**Scientist:** One loop arginine stands out on this target, the tail terminator, because four acidic side chains of the starting minibinder gather around it.

The target is: MKPPDLHTLVAHHLAELLGVPVVSTRPEGDKVPPKFVRIISTGGAGRYGRVFQGIQLTISSYAGSAATARDLAMQVDEAMNGLPVSALPVSKVTGNTPSDDPDPDTQQARHTATYQLTTIIR

The 63-residue binder starts as: SREEYLKKLVDILDDIAEFVIENIKDKELRAKLLLNISSTTEPIVKEIKKIEEEKRRKGGGSQ

The predicted pose of the binder on its target:
């Protein structure tokens, strides 16, 4: 059995739980949602034997103000730390505290954190 | 050799993980067990990779 696409599974999980769009590519133009989350796969430690794999996701929370972006990022943080008891194939999550990280191209308010996930790949 | 018994240890830990995945239905207990197993497996795999890297350097990386 091939390993599940955890990026996609986490994106769907967060979108459903938080009620905001979760995307890999930042929306542009006149259709940008007032709040959204962006997930980028940024590597990871790789496989640990035949059962576990380490992956890294960088998750950015966008909103209309820094305070609102921080609130969204803290909701994401809670959801990410809950993954090991969810239905998703994740056994461990470690991450940093979300930090203020305005988008340098658009100046949109944004908070960003990076998460290391140990995934179950059997 | 050291590498051989470390690989065997990883296989044993993986067998235990598979047992937990298949048999433990309590999500909280399962999560705790898999966290512990993966946290034990990770440094052992890193050590195996380190041994294999050292072999490649001493072997001159031929072919």

**Colleague:** That is target R50, met by D11, D14, D15 and E18 on the binder's first helix. The second helix lies against target Y48, F52, S91 and K92. All structures and binding effects here are computed, not measured.

**Scientist:** Each step is compared with the incumbent, the best design so far. Binder I21 rests against target I120 and R122. What does the swap I21L do?

**Colleague:** Predicted affinity is about the same, so the starting design stays. Leucine touches the same pair, suggesting that either hydrophobic shape fits.

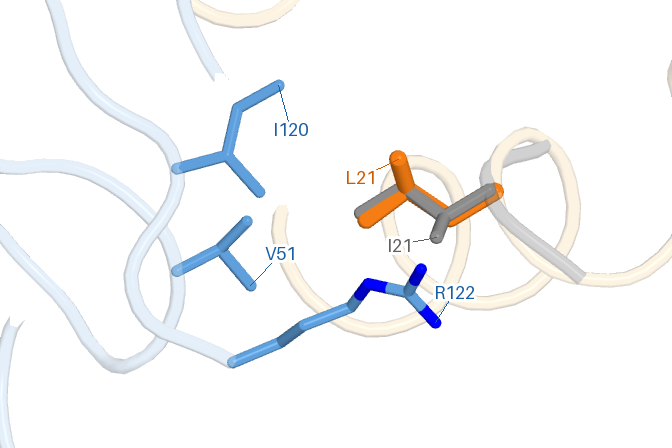
I21L beside target V51, I120 and R122, with the old side chain gray, the new one orange and target residues blue. These views use one predicted model apiece and draw its polar contacts as dashes; some don't hold up in repeat predictions, and the text doesn't count them.

**Scientist:** Binder E22 forms a salt bridge with target R122. What about E22D?

**Colleague:** It is predicted to bind more tightly and becomes the incumbent. The bridge remains, and the shorter acid may give up less freedom in forming it.

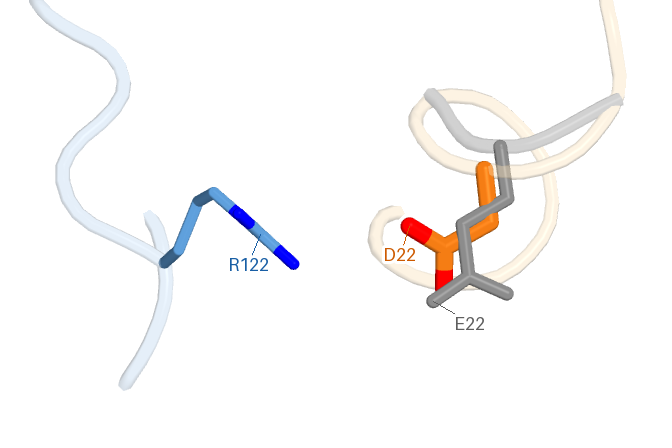
E22D beside target R122.

**Scientist:** On the second helix, T41 only grazes target Y48. And T41V?

**Colleague:** Computed binding is essentially level, so threonine stays. Valine does settle against Y48, but that contact apparently adds little.

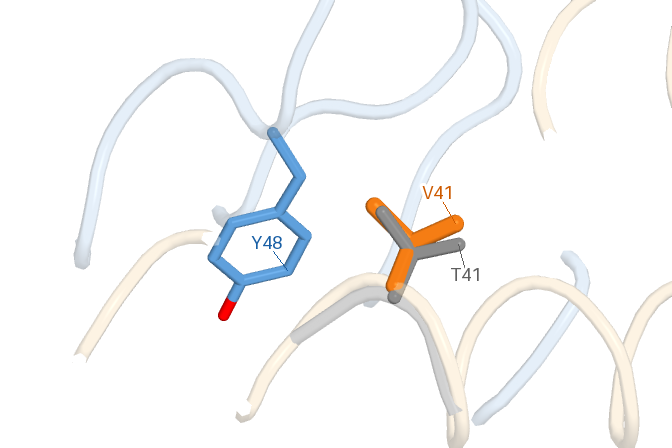
T41V beside target Y48.

**Scientist:** Binder L35 leans on target K92. How does L35S fare?

**Colleague:** It is expected to enhance affinity and is carried forward. Serine still touches K92. Binder S39 gains a hydrogen bond to that lysine and binder T41 meets target Y48, while binder S38 loses its hydrogen bond to target S91. A small polar residue may give K92 room to reach S39.

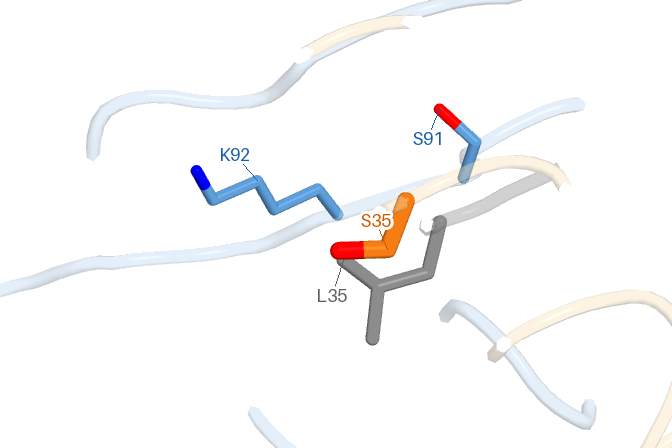
L35S with target S91 and K92.

**Scientist:** The next step combines D14Y, D22K, S35D and K49R. Binder D14 hydrogen-bonds to the backbone of target R50 and touches R50 and V51. The other three respectively bridge to target R122, touch K92 and skim R47.

**Colleague:** Predicted affinity is far lower, and the incumbent stands. The binder cannot be placed reliably, so its new contacts are unknown. Removing two acids that face arginines is a plausible cause, though no swap is isolated.

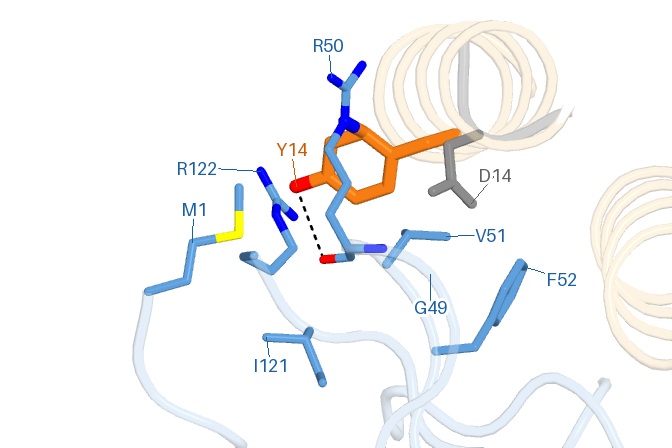
D14Y with nearby target residues, including G49, R50, V51 and F52.

**Scientist:** What about E18D, I21L, E42V and G60L together? Binder E18 bridges to target R50 and touches V51 and R122. Binder I21 now only brushes target V51, I120 and R122, binder E42 lies against target Y48, and G60 has no lasting contact.

**Colleague:** Computed binding goes up, and all four are kept. D18 bridges to both R50 and R122, L21 sits against I120 and R122, V42 holds the Y48 contact, and L60 stays free. Binder A31 gains target V85, binder S38 regains its bond to S91, and T41 shifts from Y48 to target F52. The double bridge and the nonpolar valine may both help, but this step cannot divide the credit.

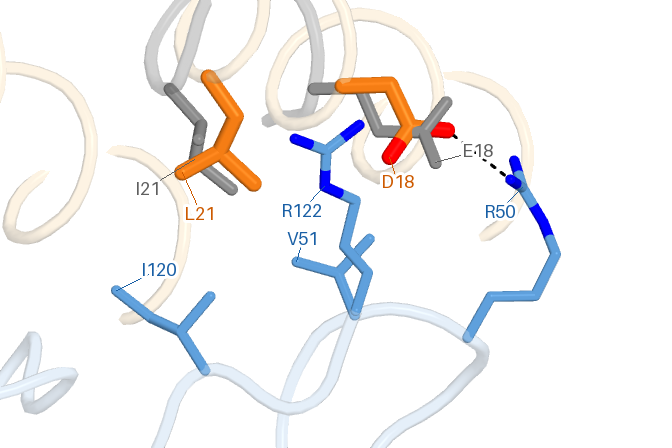
E18D and I21L with target R50, V51, I120 and R122.

**Scientist:** With binder V42 against target Y48, what does V42K do?

**Colleague:** Predicted affinity hardly moves, and valine stays. Lysine also rests on Y48 while several surrounding contacts rearrange. Its long hydrocarbon stem probably stands in for valine.

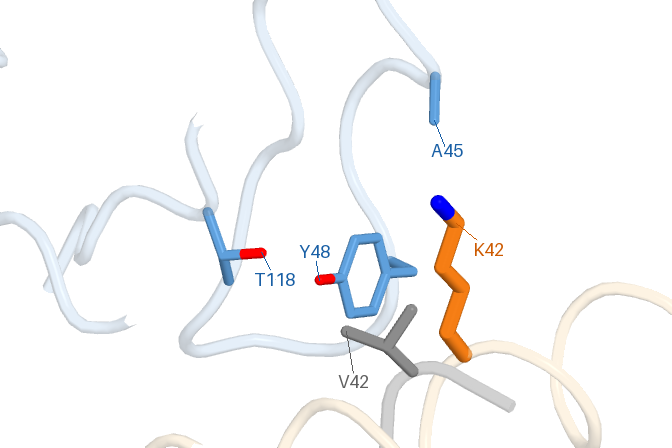
V42K with target A45, Y48 and T118.

**Scientist:** Now take D18E, L34I, S35R and V42D. Binder D18 bridges both arginines, L34 lightly touches target F52, S91 and I120, binder S35 now just brushes S91, and V42 meets Y48.

**Colleague:** This is expected to be a much weaker binder, so none is kept. E18 bridges only to R50 and touches V51, while I34 contacts F52 and I120, R35 contacts S91, and D42 contacts Y48. Hydrogen bonds vanish from binder S39 to target K92 and from binder K49 to the target R47 backbone. The lost R122 bridge, a positive charge near K92 or an acid against Y48 could each contribute.

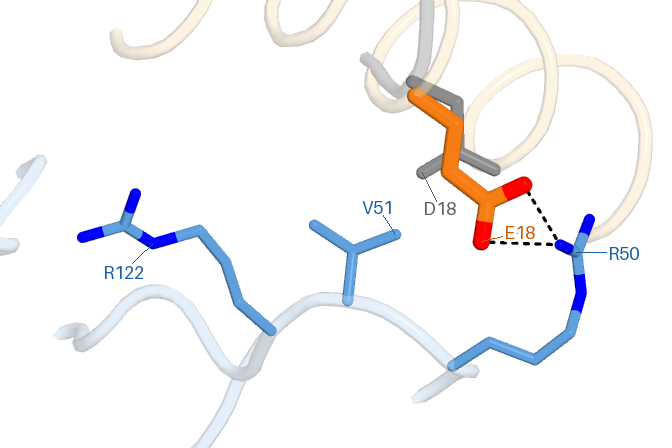
D18E with target R50, V51 and R122.

**Scientist:** Binder T40 has no consistent contact with the target. What follows from T40A?

**Colleague:** Computed binding goes down, so threonine remains. Alanine makes no contact either. Binder T41 loses target F52 and binder D18 gains a backbone hydrogen bond with target R122, but these shifts do not clearly explain the result.

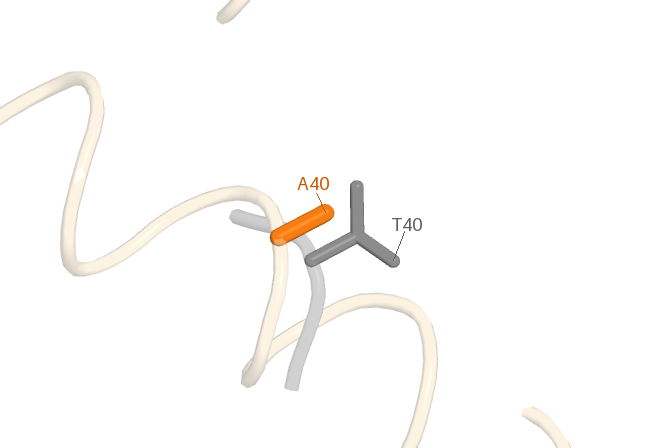
T40A, with no target residue close enough to draw.

**Scientist:** Binder K8, P43 and K55 also lack stable target contacts. What about K8A, P43A and K55R?

**Colleague:** That design is predicted to bind more tightly and takes over as incumbent. None of the new residues engages the target, but binder D14 gains a salt bridge to target R50 and T41 regains Y48, while K49 loses its bond to R47. Replacing a proline may steady the second helix, although the three effects cannot be separated.

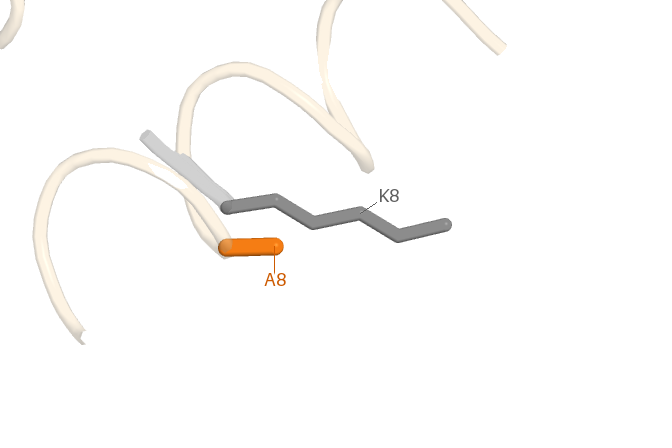
K8A, with no target residue near enough to show.

**Scientist:** Binder V42 still lies on target Y48. What does V42E do by itself?

**Colleague:** It is expected to reduce affinity, so valine is retained. Glutamate touches Y48 and even hydrogen-bonds to it, but binder D11 loses both its links to target R50, and T41 loses F52. Since lysine is tolerated, the trouble may be negative charge in particular.

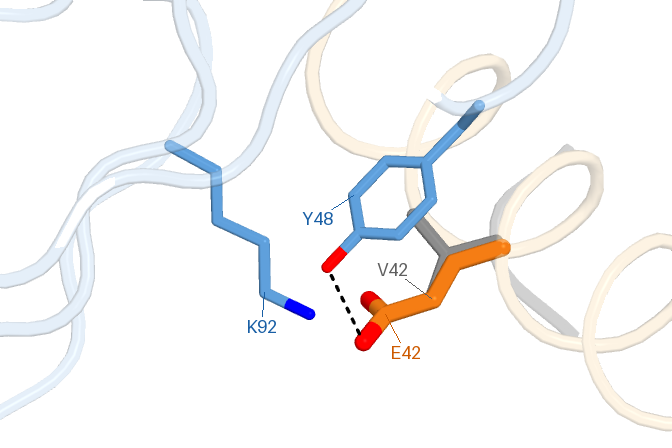
V42E with target Y48 and K92.

**Scientist:** Binder L21 sits against target I120 and R122. And L21E?

**Colleague:** Computed binding goes down sharply, and leucine stays. Glutamate touches R122 without forming a salt bridge and loses I120. This position seems to need hydrophobic contact despite the neighboring arginine.

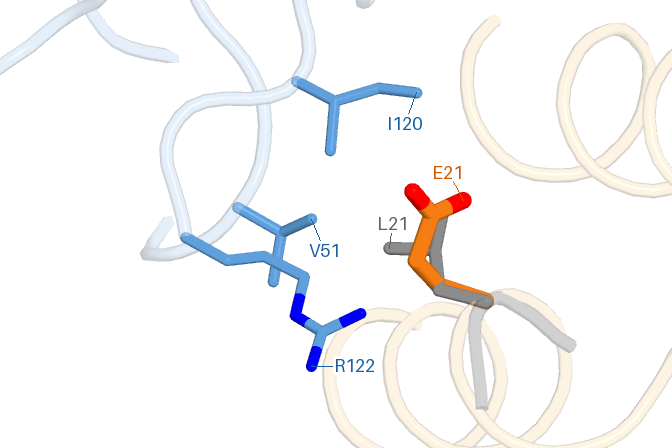
L21E with target V51, I120 and R122.

**Scientist:** What about E52Q, where the binder's glutamate has no regular partner on the target?

**Colleague:** Predicted affinity is about unchanged, and the incumbent holds. Glutamine finds no partner either, so this charge probably matters little.

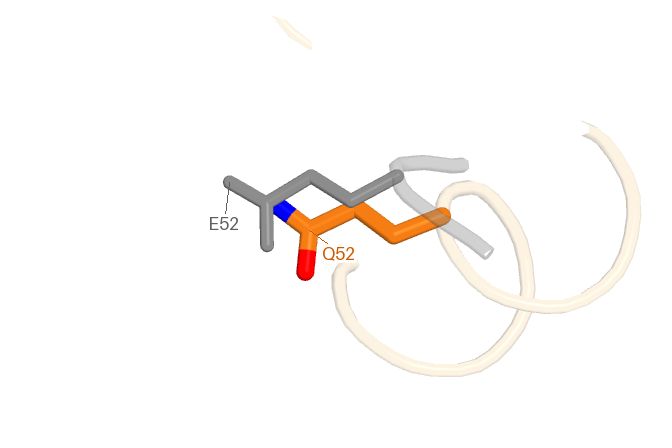
E52Q, with no target residue within drawing range.

**Scientist:** Binder K58, near the chain's end, is also clear of the target. How does K58N compare?

**Colleague:** It is predicted to bind about equally well, so lysine stays. Asparagine likewise remains outside the interface, which likely explains the tie.

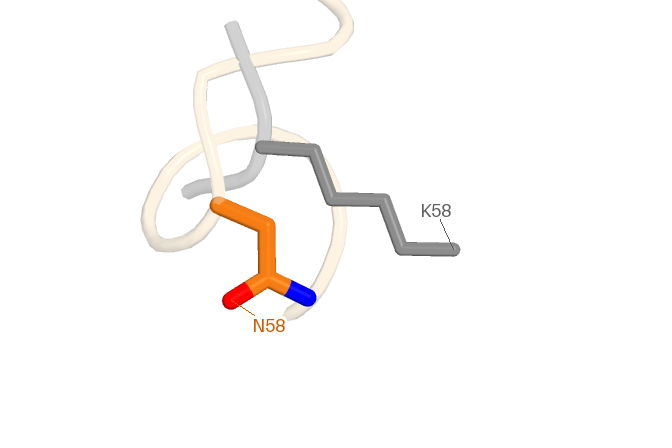
K58N, with no target residue close enough to appear.

**Scientist:** Binder L34 makes only glancing contact with target F52, S91 and I120. What does L34Q do?

**Colleague:** It is predicted to bind far more weakly and is dropped. Glutamine brushes F52 and S91 but not I120, and binder D11 loses its salt bridge to target R50. Leucine may shield a hydrophobic patch or brace the two helices, roles its light contacts would understate.

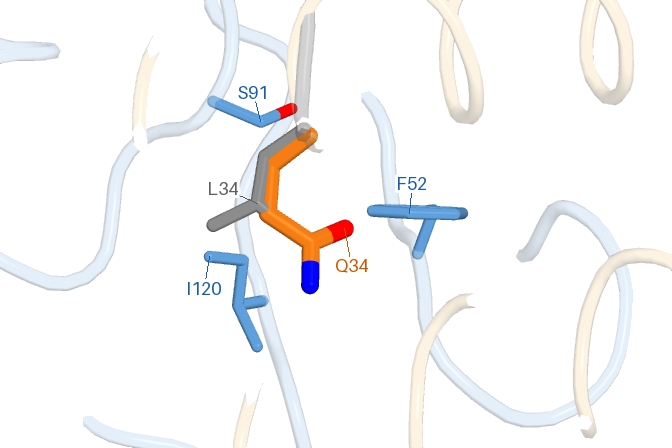
L34Q with target F52, S91 and I120.

**Scientist:** Binder A17 nestles against target V51 and F52. What about A17F?

**Colleague:** Predicted affinity is much lower, so alanine stays. No dependable bound arrangement emerges. The likely reason is that a phenyl ring cannot fit where the helix approaches the target so closely.

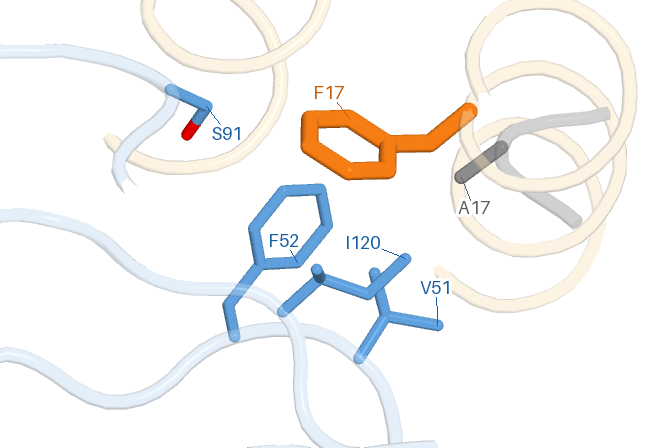
A17F with target V51, F52, S91 and I120.

**Scientist:** Which design comes out best overall?

**Colleague:** The incumbent carrying K8A, E18D, I21L, E22D, L35S, E42V, P43A, K55R and G60L. It is expected to be a much stronger binder than the start, and its interface is modelled with confidence.

Its sequence is: SREEYLKALVDILDDIADFVLDNIKDKELRAKLLSNISSTTVAIVKEIKKIEEERRRKGLGSQ

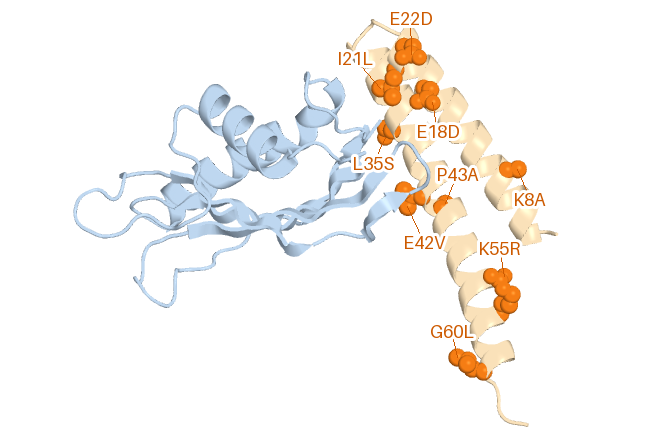
The final complex, with the target pale blue, the binder pale orange and side chains that differ from the start as orange spheres.

**Scientist:** So what does this target want from a binder?

**Colleague:** The predictions favor an acidic first helix facing target R50 and R122. Binder D11, D14 and D15 meet the former, D22 meets the latter, and D18 spans both. Aspartate is favored over glutamate at 22, and possibly at 18, which changes only alongside other swaps.

Beside those charges, they favor a snug nonpolar fit around target V51, F52 and I120, with a small alanine at binder position 17, leucine or isoleucine at 21, and leucine at 34. Binder I37, S38, T41, V42 and V45 cover target F52 and Y48, with lysine also acceptable at 42, while binder A31 meets target P84 and V85. Near target S91 and K92, serine is preferred to leucine at 35, and binder S38 and S39 supply hydrogen bonds.

The predictions argue against bulk at 17, glutamate at 21 or 42, glutamine at 34 and alanine at 40. Less certainly, they also argue against removing the acids that face the two arginines.